The target is an alpha/beta hydrolase from the Terrabacteria group.

Target sequence: MKVSFAVIPGAGSAGLTWRPVAGRIGARVLPMPPGESVFEIAASLQPEVAALPRPRVLVGTSAGGMAAIEIARRTTVDALVFVAAGFGITVGEAALQWLIDYPPDLHAKLARVCLHDRSDLERQRLIVEDYEACGQPDHVAHLTAVAAYRPEPLLDPPPTLVLWGAHDRAIPLEDQVELAKRMAGVLVPIADAAHVPFLEQPDVVTGWLELAGRLGARASAENSLL

Starting minibinder: MSEELKEVIEKSIKEYIEAFKKKKKIFEEVSEEMSEEEKEAAAKQAEKSAKQAVKKYKGNPKLLVIVFFFLFYFLLLFLKS

Predicted starting complex, target first:
């Protein structure tokens, strides 16, 4: 049975950095539109997820993980994968103001924070391109919506993986552990990766997404037999 | 580590294990399908990530205990079969 994958990129992402992994597994990449709340963003994306054949695996990246929770609350999802995400995302006032001020080197500095290897100029360029494709106003809207969001757990979450880049500087490990706990999921370590493991360790991430597909297929089959 | 900290950690772990019970069978069935190569790669990722976490979080023993629980549980789920 063929598994449907949908990927929600993080704040400020047009999904360009997901393309290589998404191409390998045939995933639909669903960048977050601007919205006043996580609920609005999730409502905008939910029809595209609901249109996918089951089994469905929904992948939420960083801030996109909050939209993924709200989509999964209203739409049957057979497995969840979170990448570099927390149970709620803390957005610092200084960090948001820095994005609003938009200094000339903003995207380059953000890209270096995303990477384990901060000397990797090619990956930095790809991340900068992705931020620029999304654009600063939408990025501000994404972080503003996420800053106000307080998640509640799913009552009966599907099989869930939380992919943790061991060097992530943007989402504290405490928050990724809390997400795994609150979603009754498995914390999956990704060595030599930080905030963008799908770009830094694409073969490893692809393997875990394929395993999530197998989890989703079994979850879907067990529900059909009931 | 104080007795109060131990009790908070143990309660948190117990609650997680209880919540995870509904999904445990599916994870075990999928792990039985993993190749030896996939299992070895997962073990290497867990070992390397544990070493990296010790270096980064050596000043936060509560977090390290919880992380090691999750890494141990990850290994049990995917590597015991």
């Amino acid at each position: 049975m063929k598994v449907s994958f949908a990927v929600i990129p993080g704040a400020g992402s047009a999904g360009l950095t997901w393309r290589p992994v998404a191409g390998r597994i045939g995933a639909r990449v669903l960048p977050m539109p601007p919205g006043e709340s996580v609920f609005e963003i999730a409502a905008s994306l939910q029809p595209e997820v609901a249109a996918l054949p089951r089994p469905r695996v929904l992948v939420g990246t960083s801030a996109g993980g909050m939209a993924a929770i709200e989509i999964a609350r209203r739409t049957t999802v057979d497995a969840l994968v979170f990448v570099a995400a927390g149970f709620g995302i803390t957005v610092g006032e200084a960090a948001l103001q820095w994005l609003i001020d938009y200094p000339p080197d903003l995207h380059a500095k953000l890209a270096r924070v995303c990477l384990h290897d901060r000397s990797d100029l090619e990956r930095q360029r790809l991340i900068v391109e992705d931020y620029e494709a999304c654009g600063q106003p939408d990025h501000v809207a994404h972080l503003t919506a996420v800053a106000a969001y307080r998640p509640e757990p799913l009552l009966d979450p599907p099989p869930t993986l939380v992919l943790w880049g061991a060097h992530d500087r943007a989402i504290p490990l405490e928050d990724q552990v809390e997400l795994a706990k609150r979603m009754a999921g498995v914390l999956v370590p990704i060595a030599d990766a930080a905030h963008v493991p799908f770009l830094e360790q694409p073969d490893v991430v692809t393997g875990w997404l394929e395993l999530a597909g197998r989890l989703g297929a079994r979850a879907s089959a067990e529900n059909s037999l009931l | 580590m104080s007795e109060e900290l131990k009790e908070v950690i143990e309660k948190s772990i117990k609650e997680y294990i209880e919540a995870f019970k509904k999904k445990k069978k599916i994870f075990e069935e999928v792990s039985e399908e993993m190749s030896e190569e996939e299992k070895e790669a997962a073990a290497k990722q867990a070992e390397k990530s544990a070493k990296q976490a010790v270096k980064k979080y050596k000043g936060n023993p509560k977090l390290l205990v919880i992380v090691f629980f999750f890494l141990f549980y990850f290994l049990l789920l995917f590597l015991k079969s």

Every structure here, and every gain, loss or tie in binding, is computed rather than measured.

## Variant 1

The starting binder is our template, and its first helix receives A to P at position 19, K to R at 22 and E to Y at 33. A19 grazes the target's A184, while K22 and E33 form salt bridges with its D156 and R218.

The predicted verdict is a greatly impaired binder. Neither R22 nor Y33 keeps its bridge. Proline also lacks the backbone NH that a helix needs, so any of the edits could contribute.

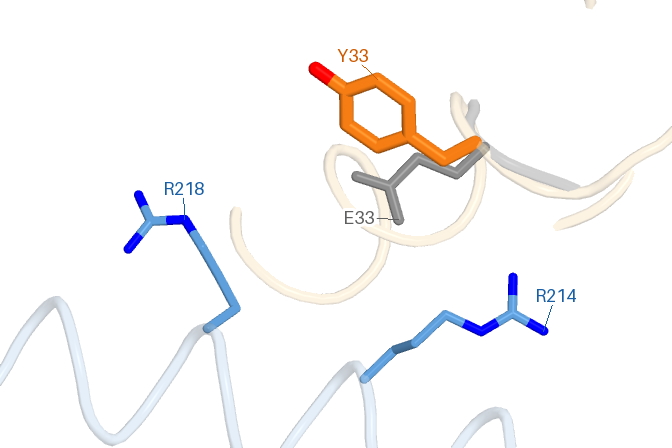
E to Y at position 33 near the target's R214 and R218, with the old side chain gray, the new one orange and target residues blue. Throughout, dashed lines are the polar contacts of just the one model drawn; only those that persist from model to model count as bonds in the text.

## Variant 2

The edits are F to L at positions 27 and 78, and K to R at 48. F27 lies against the target's P159, L161, V186 and L215, and F78 against its W208 and L211. K48 pairs with its D192.

The short version: likely much worse binding. R48 keeps the salt bridge, but L27 reaches only L215 and L78 has no lasting contact. Leucine may be too small to span these hydrophobic patches, though the individual costs are unresolved.

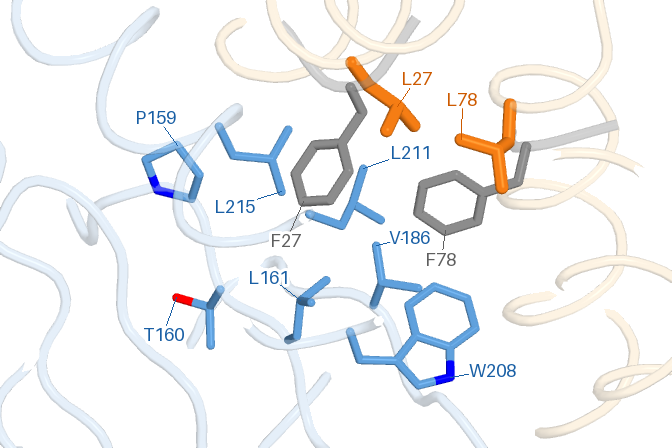
F to L at positions 27 and 78, with the target's P159, L161, V186, W208, L211 and L215.

## Variant 3

Next come F to E at position 20, Q to F at 45 and Y to L at 57. F20 touches the target's V186 and Y57 its L173. Q45, in the second helix, meets the target's V204 and hydrogen-bonds to its A191 backbone.

Together these are a large predicted loss for binding. The model cannot place the binder reliably, so there are no new contacts to read. A charge beside V186 and the removal of a hydrogen-bonding amide are both plausible costs.

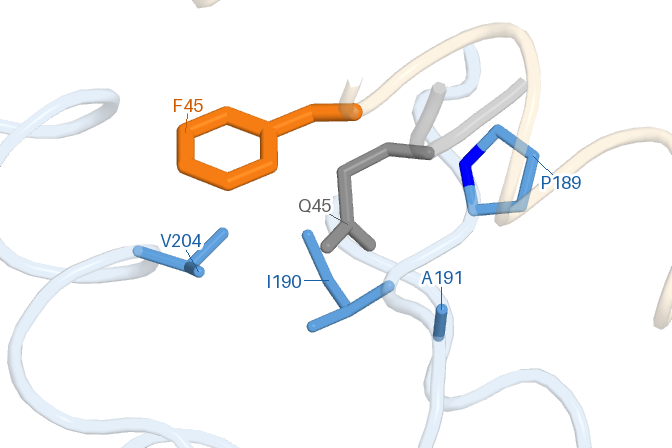
Q to F at position 45, with the target's P189, A191 and V204.

## Variant 4

This variant has V to F at position 30 and Q to I at 45. V30 sits against L211, R214 and L215 on a target helix, and Q45 bonds to the target's A191 backbone.

Following these edits, the modelled complex shows severely impaired binding. F30 loses R214, while I45 touches the target's P189 and V204 but cannot make the side-chain hydrogen bond. Both replacements may fit poorly despite being hydrophobic.

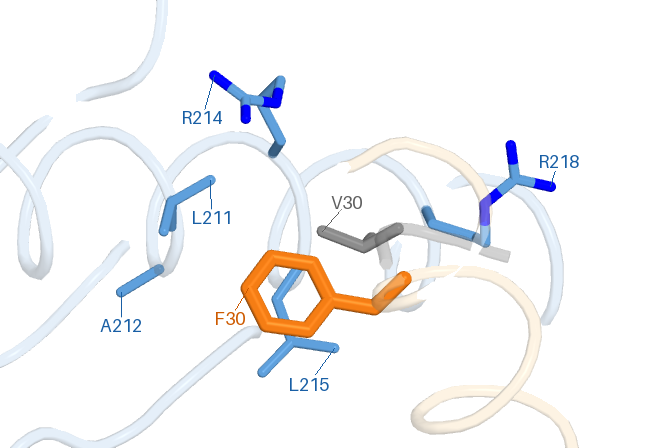
V to F at position 30, with the target's L211, R214 and L215.

## Variant 5

The first helix receives S to Q at position 12 and I to L at 26. S12 hydrogen-bonds to the target's K181, and I26 contacts its P159, L215, A219 and E222.

What the pair does, basically, is boost predicted binding, and this variant becomes the template. Q12 only brushes K181, L26 trades E222 for the target's R218, and the binder's E33 gains a bridge to R214 as E38 loses one. Leucine may seat the helix better, but neither edit is tested alone.

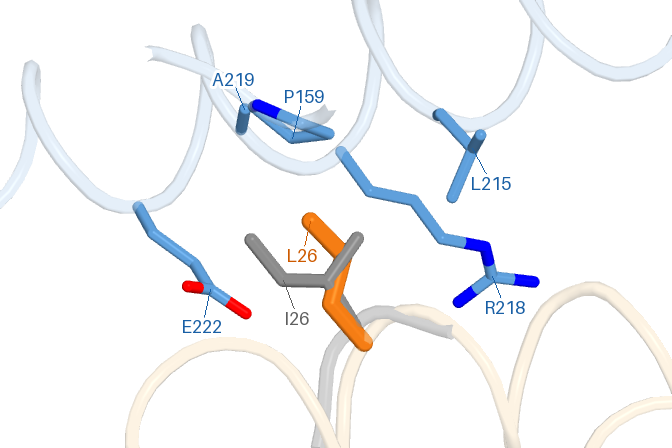
I to L at position 26, with the target's P159, L215, R218, A219 and E222.

## Variant 6

The third helix receives V to A at position 67, F to H at 74 and L to I at 77. V67 touches the target's L173, F74 covers its V186, V188, P189 and W208, and L77 skims its V186.

With these in place, the binder is predicted to underperform the template. H74 retains only V186, A67 makes faint contact and I77 nothing steady. A smaller, more polar ring probably suits this hydrophobic patch less well.

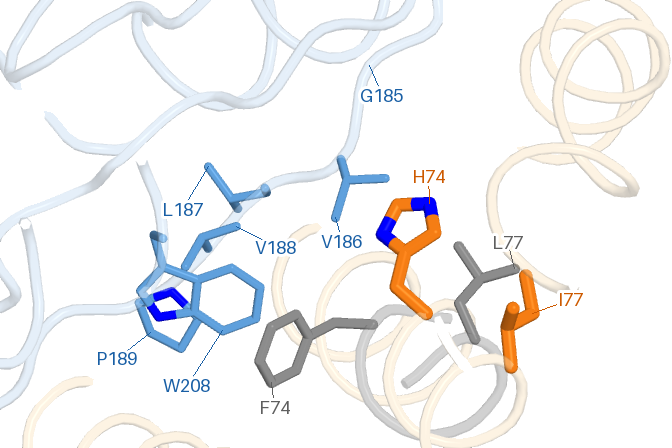
F to H at position 74 and L to I at 77, with the target's V186, V188, P189 and W208.

## Variant 7

The edits are A to E at position 41, Q to V at 52 and F to L at 70. A41 has no regular partner, Q52 touches the target's H167, and F70 meets its V177, A180, K181 and L187.

The computed verdict is an improved binder, which becomes the template. E41 stays uninvolved, V52 adds the target's A166, and L70 keeps V177 and L187. The binder's Q12 and Y16 now engage K181, and F20 reaches the target's A184. Closer nonpolar contact at 52 or a resettled first helix could explain the gain.

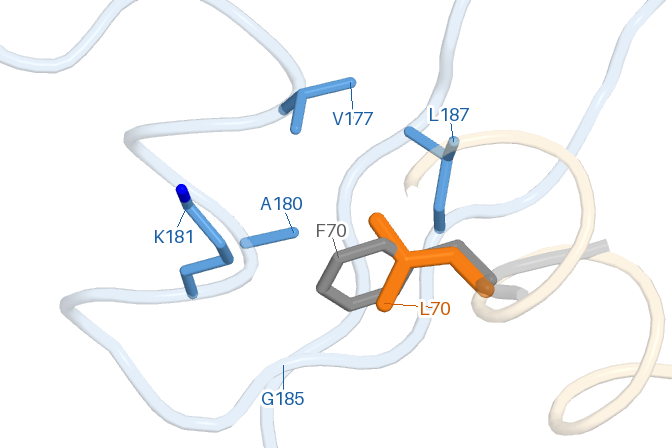
F to L at position 70, with the target's V177, A180, K181 and L187.

## Variant 8

Here we have S to T at position 35, S to A at 49 and K to P at 58. Loop residues S35 and K58 have no steady target partners. S49 touches the target's W164 and hydrogen-bonds to its A191 backbone.

In short, binding is likely unchanged, and the template stays. A49 nestles against W164 and A191, while both loop positions remain uninvolved. The serine's hydrogen bond seems dispensable, as does the bridge from the binder's K22 to D156, which also disappears.

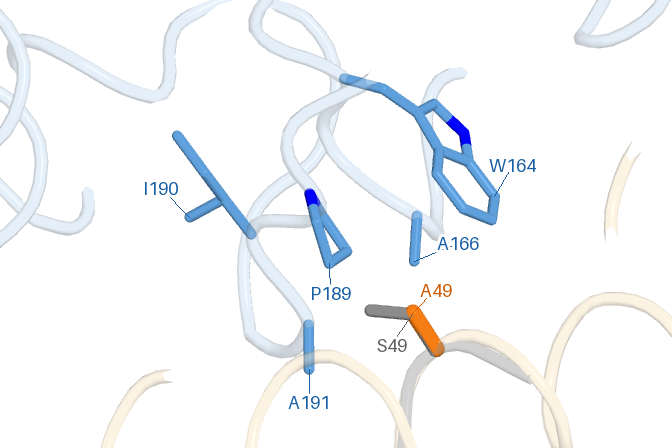
S to A at position 49, with the target's W164 and A191.

## Variant 9

The edits are K to V at position 23 and Q to R at 45. K23 rests on the target's P159 and hydrogen-bonds to its A184 backbone, while Q45 bonds to its A191 backbone.

This pair is a heavy loss for predicted binding. The binder shifts, with V23 making only glancing contacts and R45 lying against the target's V204, G207 and W208. Losing both backbone bonds may loosen the helices, and the long arginine may need a different seat.

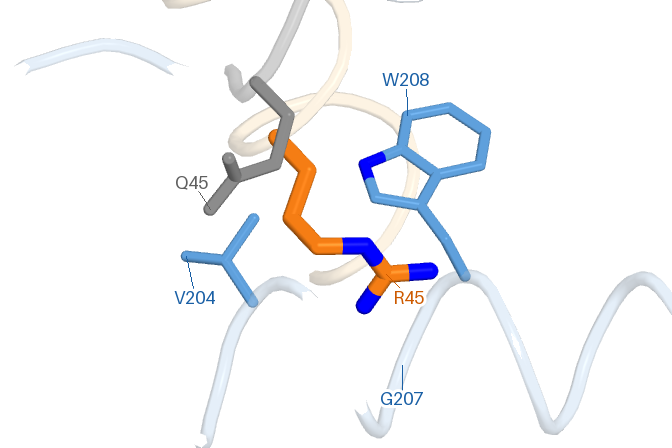
Q to R at position 45, with the old binder laid onto the new pose beside the target's V204, G207 and W208.

## Variant 10

This variant has I to L at position 66 and L to F at 70, restoring the original ring. I66 grazes the target's V177 and K181, and L70 contacts its V177 and L187.

Following these edits, the complex shows essentially unchanged predicted binding, so neither is kept. L66 settles against V177 and F70 regains the target's A180 and K181, but the binder's Y16 loses K181. The changes may offset one another, and leucine at 70 looks unlikely to explain variant 7 alone.

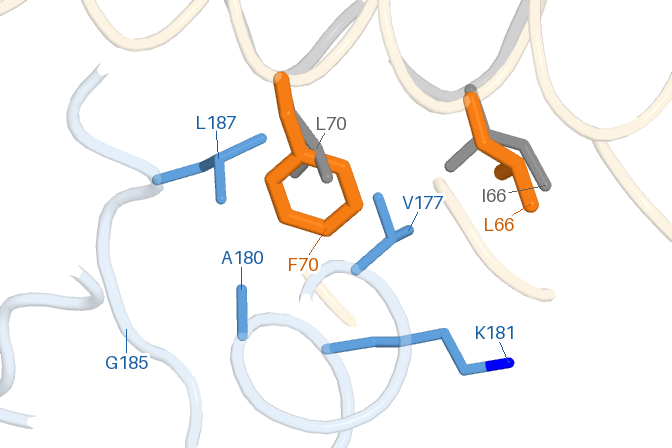
L to F at position 70 and I to L at 66, with the target's V177, A180, K181 and L187.

## Variant 11

Next are A to Y at position 46 and F to V at 78. A46 just reaches the target's P189, and F78 lies against its W208 and L211.

Basically, these leave computed binding as it was, and the template stays. V78 loses steady contact, while Y46 meets P189 and W208 and hydrogen-bonds to the target's L187 backbone. Either tyrosine compensates or F78 contributes little.

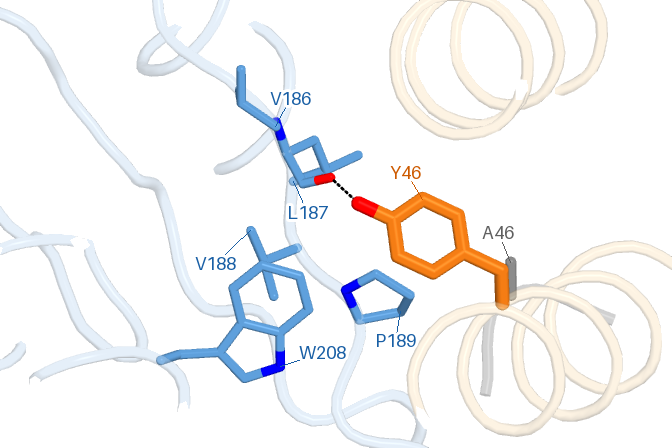
A to Y at position 46, with the target's L187, P189 and W208.

## Variant 12

The second helix receives Q to D at position 45, K to E at 48 and S to A at 49. Q45 and S49 bond to the target's A191 backbone, and K48 pairs with its D192.

With these in place, the binder roughly matches the template in the prediction and is not adopted. Both hydrogen bonds and the salt bridge vanish, though D45 lies against the target's I190 and A191. The earlier losses involving position 45 may therefore reflect side-chain shape or accompanying edits more than a missing bond.

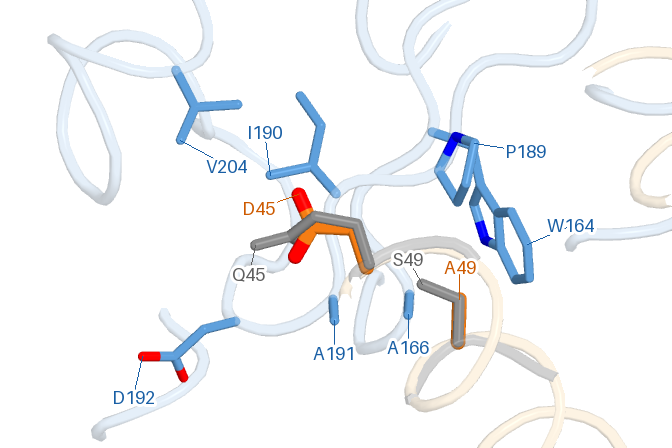
S to A at position 49 and Q to D at 45, with the target's W164, I190, A191 and D192.

## Variant 13

The edits are I to L at position 66, F to G at 72 and F to V at 78. I66 skims the target's V177 and K181, F72 has no steady target partner, and F78 meets its W208 and L211.

The modelled verdict is an equivalent binder, leaving the template in place. L66 contacts V177, G72 stays uninvolved and V78 only brushes W208. The ring at 78 seems dispensable even without Y46, which points toward position 27 as the problem in variant 2.

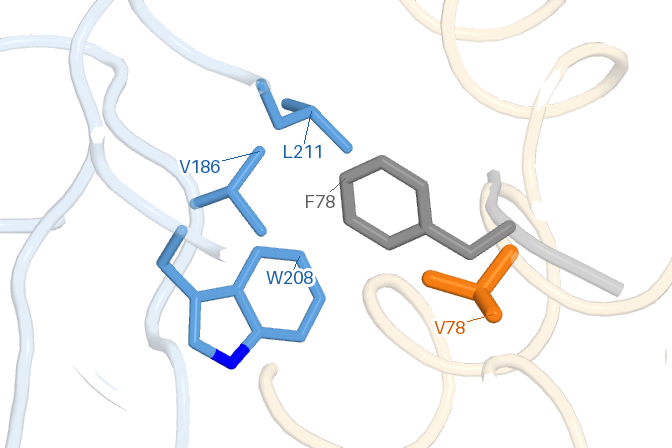
F to V at position 78, with the target's W208 and L211.

## Variant 14

Here we have F to L at position 27, L to Y at 63 and I to D at 66. F27 spans the target's P159, L161, V186 and L215, L63 meets its L173, E174 and V177, and I66 grazes its V177 and K181.

The short version is that binding is likely far worse. D66 gains a salt bridge to K181, but L27 loses P159 and L161, and Y63 keeps only E174. The new charge pair apparently cannot offset the lost hydrophobic contact.

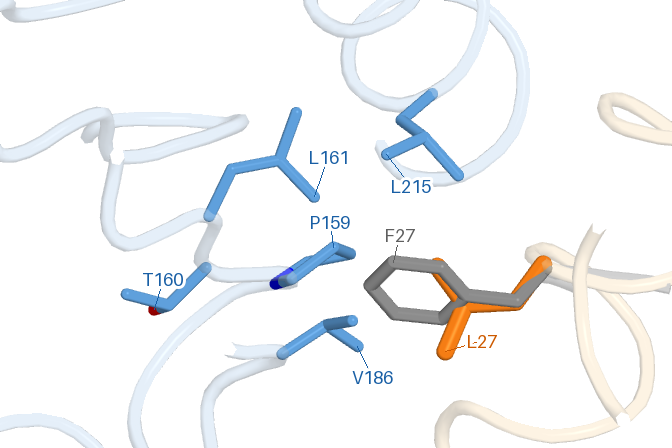
F to L at position 27, with the target's P159, L161, V186 and L215.

## Variant 15

The edits are L to A at position 63 and L to F at 77. L63 lies against the target's L173, E174 and V177, while L77 makes marginal contact with its V186.

These amount to a steep predicted loss for binding. Neither replacement holds a target contact. Alanine is probably too short to cover the patch at 63, although position 77 could matter through the binder's own fold.

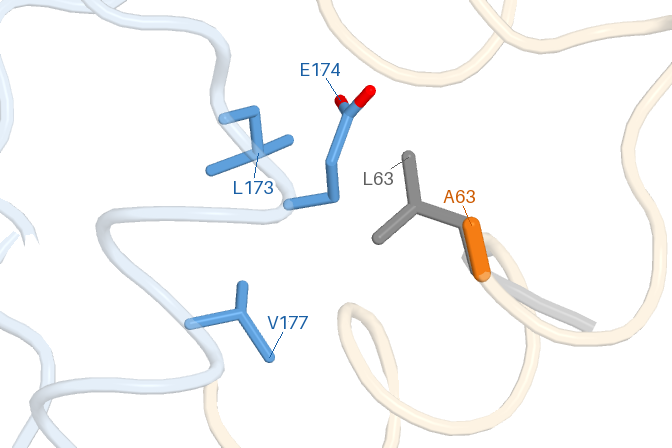
L to A at position 63, with the target's L173, E174 and V177.

## Variant 16

This variant has K to R at position 22, L to S at 26 and L to A at 77. K22 pairs with the target's D156, L26 rests against its R218, A219 and E222, and L77 skims its V186.

Following these edits, the computed complex shows greatly impaired binding. R22 and S26 make only faint contacts, and A77 none that last. Since the K22 bridge also disappears in neutral variants, the lost nonpolar bulk at 26, and perhaps 77, is the likelier cause.

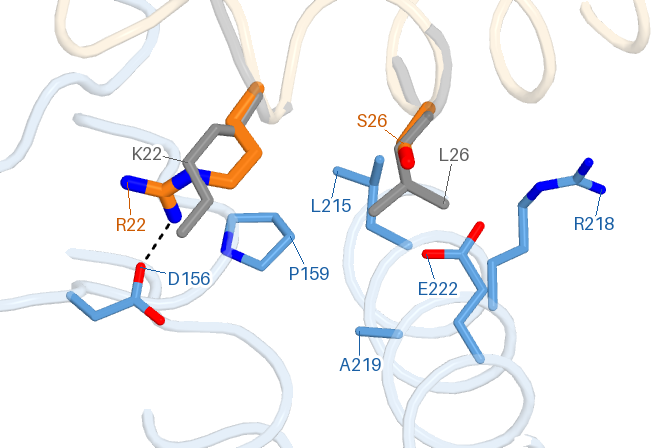
L to S at position 26 and K to R at 22, with the target's D156, L215, R218, A219 and E222.

## What the predictions favor

The best design is variant 7, which has a confidently modelled interface and is predicted to bind better than the start. It carries S to Q at position 12, I to L at 26, A to E at 41, Q to V at 52 and F to L at 70.

Final sequence: MSEELKEVIEKQIKEYIEAFKKKKKLFEEVSEEMSEEEKEEAAKQAEKSAKVAVKKYKGNPKLLVIVFFLLFYFLLLFLKS

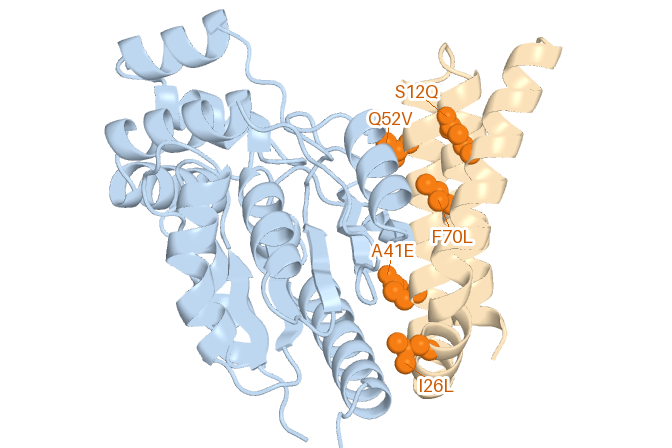
The final complex, with the target pale blue, the binder pale orange and side chains that differ from the start as orange spheres.

The predictions favor well-fitted hydrophobic side chains on the first and third helices, although edits made in groups leave each assignment an inference. The binder's F27 covers the target's P159, L161, V186 and L215, with leucine at 26 and a compact valine at 30 against the adjoining target helix. Leucine at 63 suits the target's L173 and V177, and phenylalanine at 74 suits the patch around its P189 and W208. Valine at 52 accompanies a gain, while position 70 accepts leucine or phenylalanine.

Among the binder's polar contacts, K23 to the target's backbone and E33 to its arginines look worth keeping. Those at 45, 48 and 49 appear negotiable, as does the ring at 78.

The predictions argue against shrinking 26, 27 or 63, against polar replacements at 20 or 74, and against aromatic rings at 30 or 63. They also discourage proline at 19, arginine at 22, and bulky or beta-branched residues at 45. Leucine is the safest choice at 77, since every replacement accompanies a predicted loss that its slight target contact does not explain.